# Fitting a nanobody to a Synechococcus phosphatase

The surface this nanobody covers is a helical stretch with exposed aromatic and acidic side chains, together with the loop that follows it. It belongs to 2-hydroxy-3-keto-5-methylthiopentenyl-1-phosphate phosphatase from Synechococcus elongatus. Every structure and outcome here is a computed prediction, not a measurement.

Target sequence: MADRTPAQAVFCDFDGTITTEDTFVRVLEAFAPEAWAAVCDDLFAFRISLRQSIRQVMATIPCDRLPEMQALVATYPVRSGFVELLDDLEARNIPFYVVSGGLRCLVEAVLHPWRSRLAGLYAAEVDLSGPTIQVYSDFESDQELVAKVQVLDKVGASQAIAIGDSITDVNLGMAADLVFARPHLADYLRDRGKQSLPWDSFHDVRQELQRRWSRH

Starting nanobody, numbered sequentially along the chain: QVQLQESGGGLVQPGGSLRLSCAASGFNLGQKSMYWVRQAPEKGLEWVSTIYADGSSTYYKDSVKGRFTVSRDNAKNTLYLQMNSLKPEDAAQYYCARIDGKSESGYPSVYRGQGTQVTVSS

A model of the two together, with the target as the first chain:
């Protein structure tokens, strides 16, 4: 019988976490700058959700622009220590999951060299059957954060380790046993009574995990 | 810790000028698209201006176009809004902001500072 329940698992956000920049926003700015700017009034007034605005803006982009969009995001480097973290986790048979509110095809364009080393990748999808890019998600709710928690629940690890940077990671961070949070996420978690560990690069994550593993 | 701190507001007469500043810490302002938004009493947030991460692509709400100019100084990690030809309808609390994802209700989370008050009166 295959082992179905890992002792530990890592759930890591992509934009702002694995990458230092929000690569999806960079795509919107580069390929649909006027359409993206045009939704801002409704977006900041909460008349349209972020996902609805992304869906509307992406629908202005012809499908044949997708290779250029992938080429753009592939120019952004992964954060220092990422590959070394994967090495450390593999040495201990700890699965690594990427959980992203961005588009799978863009996330994969950055993570292509390491795709086989990921235990899973969860992101939004595109339908390219028409003239323009249509975004959809297999997730049911307007709460992309709930979808990230559903991944954590599906895996069912004895210790869930979350790595994130922003409010989109709050529910994941609250549900995880151990949370590495950049300052903005750390503030949200602290306000909710949840402790988190600071990090700037994946070497910080590695150092803390090695310290904890050495005590056991 | 991410912080945004706005300053430069005040009282001016119609037709006057103000320059708002937004000092950022805890992140590299030049790697993020930044926004100016404002809020009049008992109103929701109103978008004013966008500056994209490339530093040269700027957009403005129609009612301020030609009067307001957004800019930034990446070496000082500071965002600016030059406001000229101010009108009474421009009076509001002004915030610099970035989009930080979405709230639990699926709407964007707008990370902003405490704001700076702009008052326009004769």
């Amino acid at each position: 019988m295959a082992d179905r329940t890992p002792a530990q698992a890592v759930f890591c956000d992509f934009d702002g976490t694995i990458t230092t920049e929000d690569t999806f926003v960079r795509v919107l700015e580069a390929f649909a700058p006027e359409a993206w700017a045009a939704v801002c009034d409704d977006l900041f007034a909460f008349r349209i959700s972020l996902r609805q605005s992304i869906r509307q803006v992406m629908a202005t982009i012809p499908c044949d622009r997708l290779p250029e969009m992938q080429a753009l995001v592939a120019t952004y480097p992964v954060r220092s220590g990422f590959v070394e973290l994967l090495d450390d986790l593999e040495a201990r048979n700890i699965p690594f999951y990427v959980v992203s509110g961005g588009l799978r095809c863009l996330v994969e364009a950055v993570l292509h060299p390491w795709r086989s080393r990921l235990a899973g990748l969860y992101a939004a999808e595109v339908d390219l059957s028409g003239p323009t890019i249509q975004v959809y998600s297999d997730f049911e709710s307007d709460q992309e954060l709930v979808a990230k928690v559903q991944v954590l629940d599906k895996v069912g690890a004895s210790q869930a380790i979350a790595i994130g940077d922003s409010i989109t990671d709050v529910n994941l961070g609250m549900a995880a046993d151990l949370v590495f949070a950049r300052p903005h996420l750390a503030d949200y978690l602290r306000d909710r009574g949840k402790q988190s560990l600071p990090w700037d690069s994946f070497h910080d994550v590695r150092q803390e995990l090695q310290r904890r593993w050495s005590r056991h | 810790q991410v912080q945004l701190q706005e300053s430069g507001g005040g009282l001016v007469q119609p037709g006057g000028s103000l320059r708002l500043s937004c000092a950022a810490s805890g992140f590299n302002l030049g790697q993020k698209s930044m926004y100016w938004v404002r809020q009049a009493p008992e109103k929701g947030l109103e978008w004013v201006s966008t500056i994209y991460a490339d530093g040269s692509s700027t957009y403005y709400k129609d009612s301020v176009k030609g009067r307001f100019t957004v800019s930034r100084d990446n070496a000082k990690n500071t965002l600016y809004l030059q406001m000229n030809s101010l009108k009474p309808e421009d009076a509001a609390q002004y915030y610099c902001a970035r989009i930080d994802g979405k709230s639990e209700s699926g709407y964007p989370s707008v990370y902003r500072g405490q704001g700076t008050q702009v008052t326009v009166s004769s």

At the start, binder Tyr35, Val37, Trp47, Ile99 and Val110 gather around target Phe44. CDR2 lies against target Pro33 and Ala37, while CDR3 follows the target loop around Phe46. Each candidate is compared with the incumbent, the best design so far.

## 1. Gln31→Ser and Ser105→His

Following Gln31→Ser and Ser105→His, predicted binding is reduced. In CDR1, Gln31 makes a backbone hydrogen bond to target Arg26, whereas Ser105 in CDR3 has no regular partner. The candidate cannot be placed reliably, and neither mutation can be blamed individually.

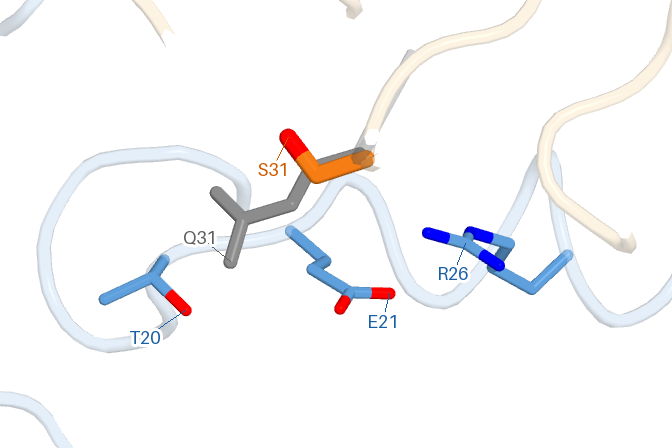
Gln31→Ser laid onto the earlier pose, with the old side chain gray, the new one orange, and target Thr20, Glu21 and Arg26 blue. The close-ups each come from a single predicted structure, whose polar contacts are dashed; the description keeps to bonds found in a majority of the models.

## 2. Glu104→Gln

Introduced into CDR3, Glu104→Gln compromises the modelled affinity. The glutamate only grazes target Asn171, and glutamine keeps its length while removing the charge. The charge may therefore help, but with no dependable pose, the contacts do not say how.

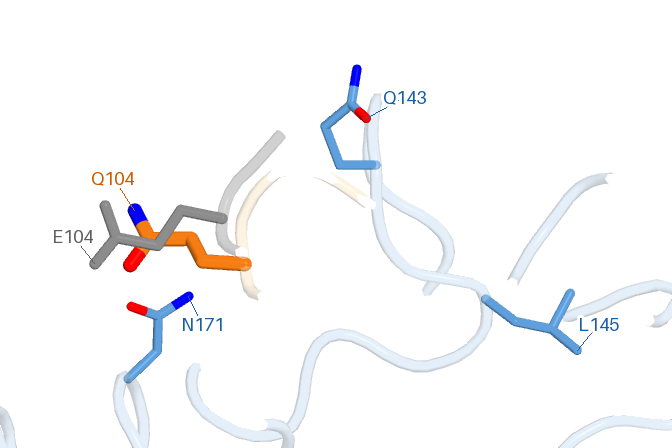
Glu104→Gln near target Gln143, Leu145 and Asn171.

## 3. Gly106→Ser and Ser109→Arg

Here the mutations are Gly106→Ser and Ser109→Arg, both in CDR3, and the result is predicted to bind more loosely than the incumbent. Gly106 hydrogen-bonds to target Leu50, backbone to backbone, and Ser109 bonds to target Tyr188. Losing glycine's flexibility or adding arginine's bulk could disturb these links, though the new arrangement is uncertain.

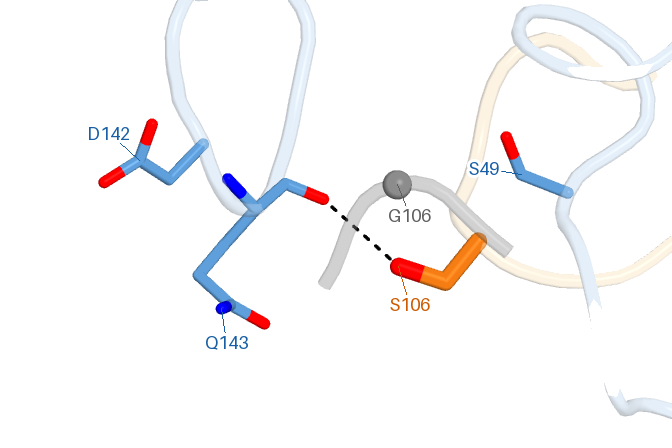
Gly106→Ser near target Ser49, Asp142 and Gln143.

## 4. Tyr35→Leu

With Tyr35→Leu, computed binding deteriorates versus the incumbent. This CDR1 tyrosine rests on target Cys40 and Phe44. A smaller, branched leucine probably covers that patch less well, although no trustworthy pose confirms it. The starting design stays.

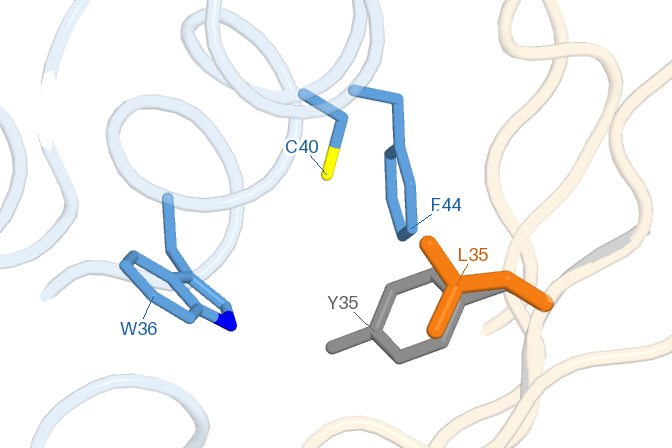
Tyr35→Leu laid onto the earlier pose, beside target Trp36, Cys40 and Phe44.

## 5. Glu104→Asp

Glu104→Asp is flagged for a predicted affinity gain. Where glutamate merely brushes target Asn171, aspartate sits against target Thr168, and binder Lys102 leaves target Leu50. Aspartate carries the same charge on a chain one carbon shorter, which suggests that a compact residue fits better here. Asp104 is carried forward.

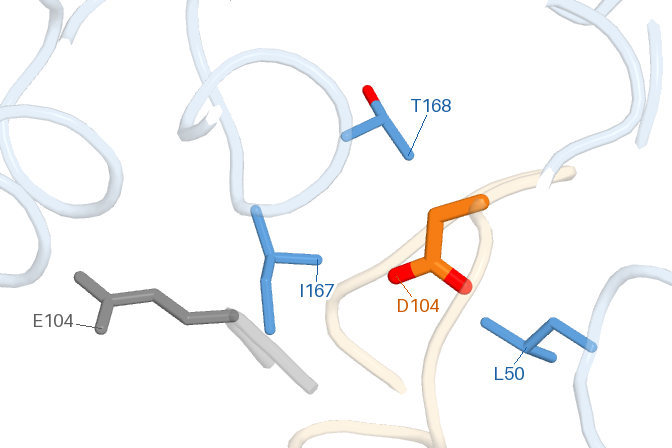
Glu104→Asp, with the old binder laid onto the new pose, near target Leu50, Ile167 and Thr168.

## 6. Asp104→Tyr

After Asp104→Tyr, predicted binding is sharply reduced. A large aromatic ring replaces the small acid lying against target Thr168, and no convincing pose emerges. Both the added bulk and the lost charge are plausible causes.

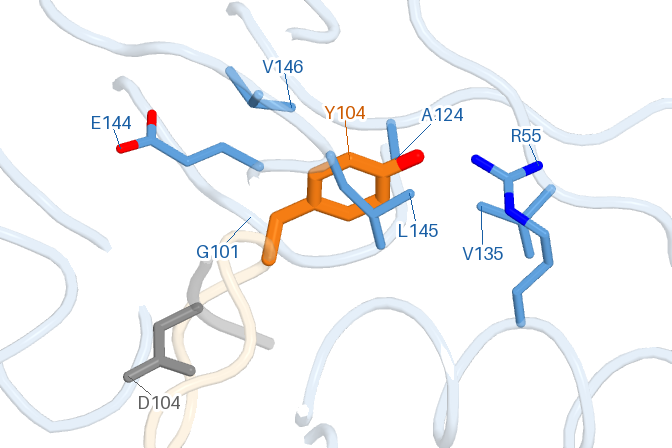
Asp104→Tyr laid onto the earlier pose, among target residues including Arg55, Glu144 and Leu145.

## 7. Lys102→Phe

Placed in CDR3, Lys102→Phe improves the computed affinity. In the incumbent, the lysine touches target Asp15 and Asp22 and forms a salt bridge with Asp165. Phenylalanine instead settles against target Leu43 and Leu50.

Covering these leucines probably repays more than the salt bridge does, since charged groups must shed water to pair up. Phe102 joins Asp104 in the incumbent.

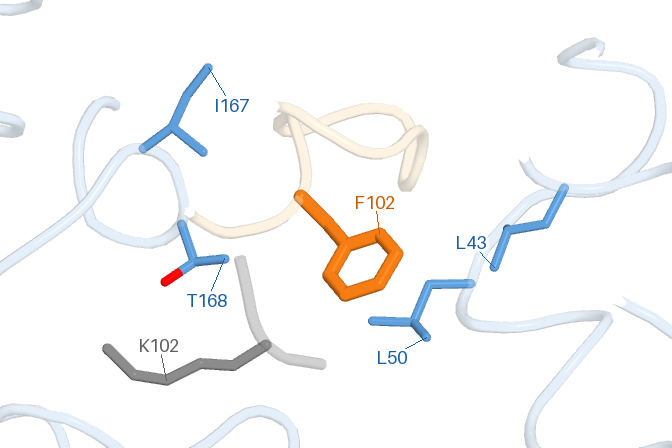
Lys102→Phe, with the old binder laid onto the new pose, near target Leu43, Leu50, Ile167 and Thr168.

## 8. Tyr35→Val and Pro108→Ile

This candidate pairs Tyr35→Val with Pro108→Ile, and it is predicted to be a far looser binder. Val35 still reaches target Phe44. In CDR3, however, Pro108 touches target Leu43, Phe44 and Phe46, while isoleucine keeps only Leu43.

The nanobody shifts: its Ile99 loses target Phe44 as its Leu45 gains that contact, and its Phe102 moves from target Leu43 to Val25 and Trp36. Proline's rigidity may hold the loop in place, but its effect cannot be separated from that of losing the tyrosine.

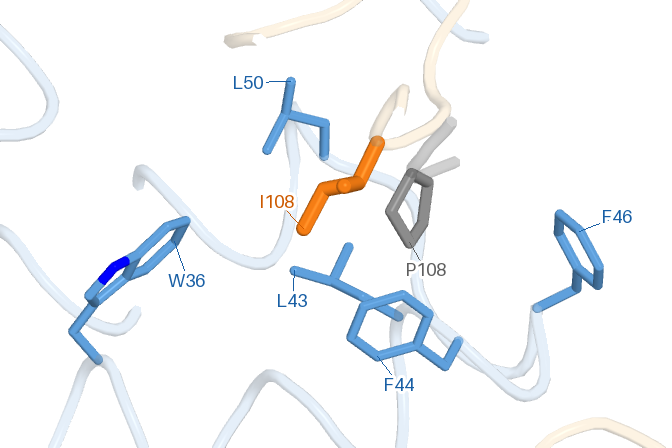
Pro108→Ile among target residues including Leu43, Phe44 and Phe46.

## 9. Lys32→Glu and Gly101→Phe

With Lys32→Glu and Gly101→Phe, modelled binding improves greatly over the incumbent. Position 32 in CDR1 stays peripheral, exchanging a faint contact with target Glu21 for one with Arg26. In CDR3, Gly101 hardly reaches target Ile167, whereas phenylalanine lies against target Trp36, Cys40 and Leu43.

Neighboring Phe102 trades target Leu43 for Phe24 and Val25, and binder Gln31 regains its bond to target Arg26. Binder Asp100 loses a hydrogen bond to target Tyr188, and binder Pro108 leaves target Phe46. Two adjacent rings covering nonpolar helical surface offer the likeliest explanation, though Glu32 may contribute. Both mutations are carried forward.

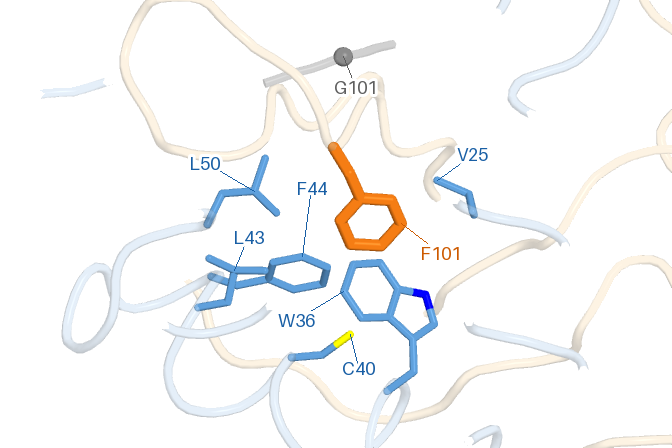
Gly101→Phe, with the old binder laid onto the new pose, near target Trp36, Cys40 and Leu43.

## 10. Ser33→Lys and Asp104→Tyr

Following Ser33→Lys and Asp104→Tyr, expected binding falls steeply. In CDR1, lysine turns serine's hydrogen bond with target Glu29 into a salt bridge. Binder Asp104 by now nestles against target Glu144, Thr168 and Asn171, with hydrogen bonds to Asn171 and to the backbone at Ile167, Val170 and Asn171.

Tyrosine touches those last three residues and bonds to target Arg192, but the original network disappears. The framework also loses contacts, including binder Val37 on target Phe44. The missing network is a plausible cause, although the lysine may share the blame.

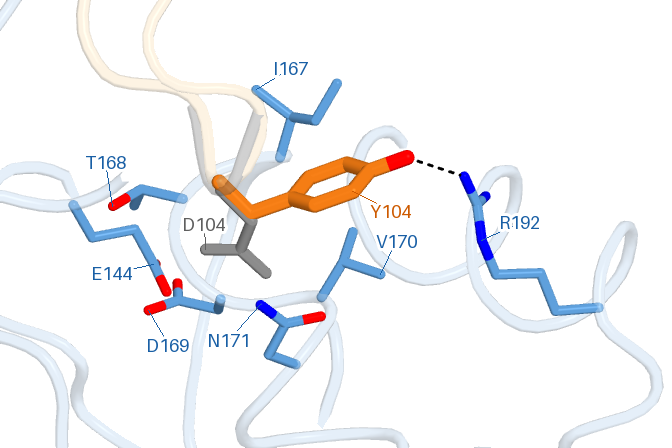
Asp104→Tyr near target Ile167, Val170, Asn171 and Arg192.

## 11. Asp104→His

Introduced alone, Asp104→His lowers the predicted affinity. Histidine leans on target Ile167 without reproducing aspartate's hydrogen bonds, while binder Val110 picks up target Phe44. Polarity alone seems insufficient, perhaps because a ring cannot approach the target backbone as a small carboxylate can.

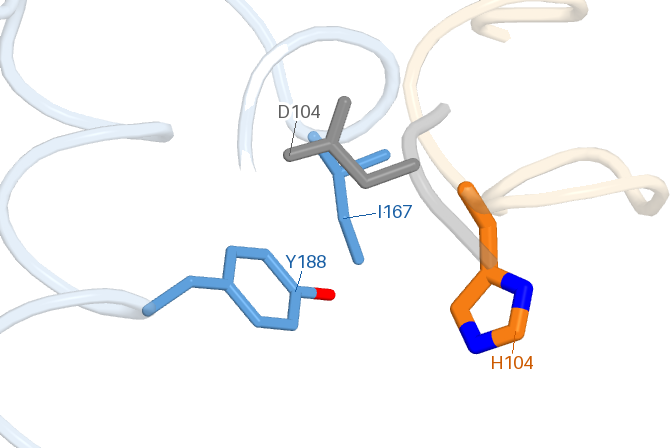
Asp104→His, with the old binder laid onto the new pose, beside target Ile167 and Tyr188.

## 12. Phe101→Leu

The mutation under evaluation is Phe101→Leu, and it yields a much looser binder in the prediction. Leucine keeps target Trp36 and adds Val25, but gives up Cys40 and Leu43. Binder Asp104 also loses its backbone bond to target Ile167 and its contact with Thr168.

New contacts from binder Ser109 and Val110 do not compensate. The broad, flat ring appears to matter both for covering this patch and for positioning the rest of CDR3.

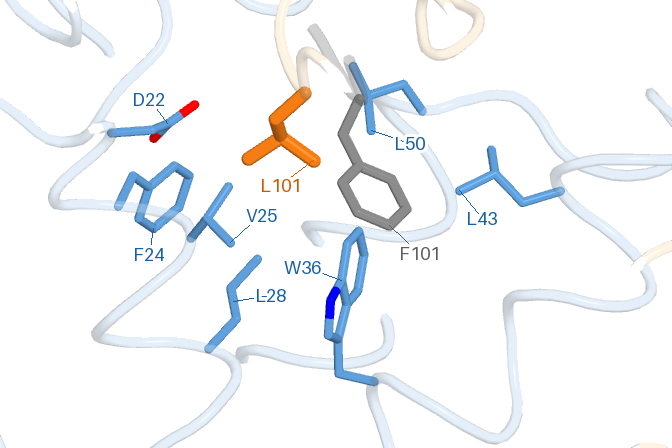
Phe101→Leu among target residues including Val25, Trp36 and Leu43.

## 13. Asp100→Leu and Ser105→Leu

With Asp100→Leu and Ser105→Leu in CDR3, computed binding deteriorates severely. Asp100 rests on target Ile167, but its replacement only skims Asp22. Position 105 stays marginal, brushing target Gln143 and now also Phe46.

The nanobody moves, so that its Tyr35 bonds to target Glu29 and Trp36, its Phe101 leaves target Trp36, and its Tyr52 loses the bond to target Ala37. Neither leucine finds much surface to cover, and either might unsettle the loop.

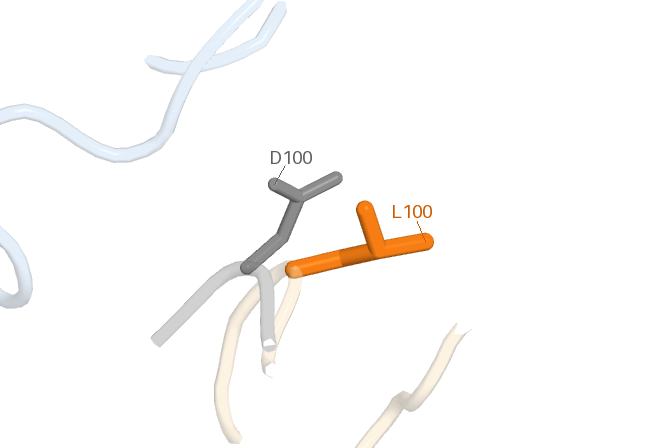
Asp100→Leu, with the old binder laid onto the new pose and no target residue close enough to draw.

## 14. Tyr52→Phe and Asp104→Glu

Tyr52→Phe plus Asp104→Glu is flagged for a large predicted affinity loss. In CDR2, phenylalanine preserves the packing against target Glu29, Pro33 and Trp36, but lacks the hydroxyl that bonds to the backbone of Pro33 and Ala37. Glu104 touches target Val170 and makes none of aspartate's hydrogen bonds. Both conservative mutations thus remove polar anchors, and their shares of the loss are unknown.

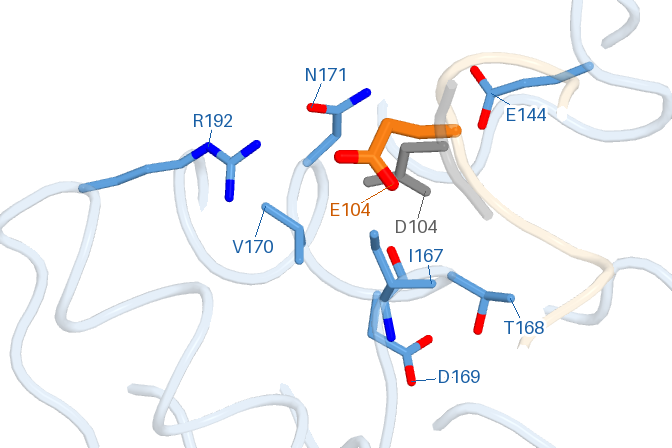
Asp104→Glu near target Thr168, Val170 and Asn171.

## 15. Phe102→Ser and Ser105→Glu

After Phe102→Ser and Ser105→Glu, predicted binding is reduced. Phe102 spans target Asp22, Phe24, Val25, Leu50 and Ile54, whereas serine contacts only Thr168, with a backbone hydrogen bond. Glu105, like the serine before it, scarcely meets target Gln143, and binder Asp104 loses part of its network. Uncovering the hydrophobic patch probably contributes, though the added charge is not tested separately.

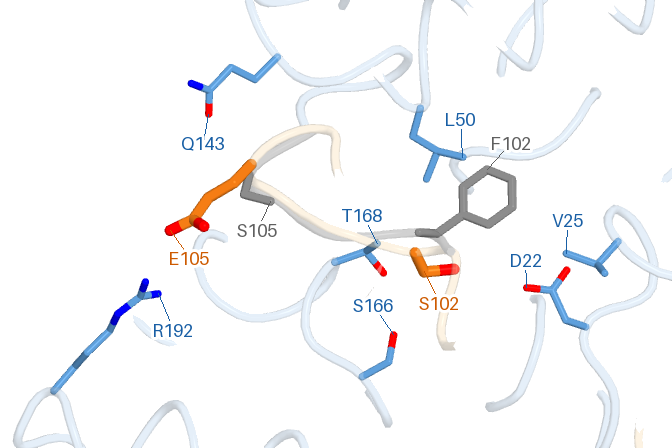
Phe102→Ser and Ser105→Glu near target Val25, Leu50, Gln143 and Thr168.

## What the target wants from a binder

The best design overall is candidate 9, which carries Lys32→Glu, Gly101→Phe, Lys102→Phe and Glu104→Asp. Its interface is confidently modelled, and it is predicted to bind far better than the start.

Final sequence: QVQLQESGGGLVQPGGSLRLSCAASGFNLGQESMYWVRQAPEKGLEWVSTIYADGSSTYYKDSVKGRFTVSRDNAKNTLYLQMNSLKPEDAAQYYCARIDFFSDSGYPSVYRGQGTQVTVSS

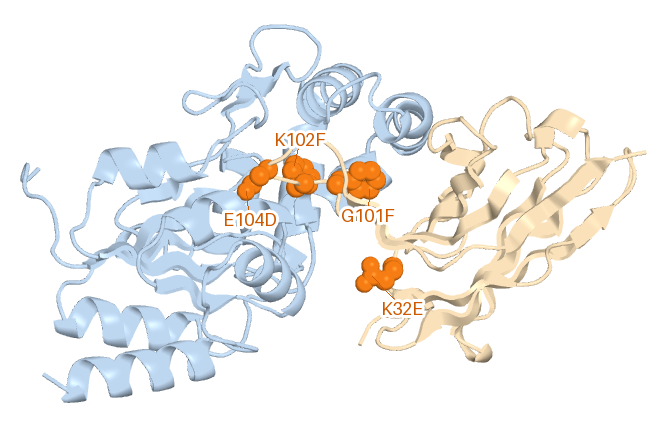
The whole final complex, with the target pale blue, the binder pale orange and the side chains that differ from the start as orange spheres.

The predictions favor aromatic rings at binder positions 101 and 102, the first covering target Trp36, Cys40 and Leu43, the second Phe24, Val25, Leu50 and Ile54. At binder position 104 they favor aspartate, a short acid that hydrogen-bonds to the target backbone at Val170 and Asn171.

Around that core, the favored design keeps Val37, Trp47, Ile99 and Pro108 against target Phe44. Its Tyr52 anchors to the helix backbone, its Ser33 bonds to target Glu29, and its Lys61 pairs with target Asp41.

The predictions argue against longer or ring-shaped side chains at binder position 104, and against leucine in place of Tyr35 or Phe101. Replacing Tyr52, Asp100, Gly106 or Pro108 also looks risky, although that evidence comes only from paired mutations.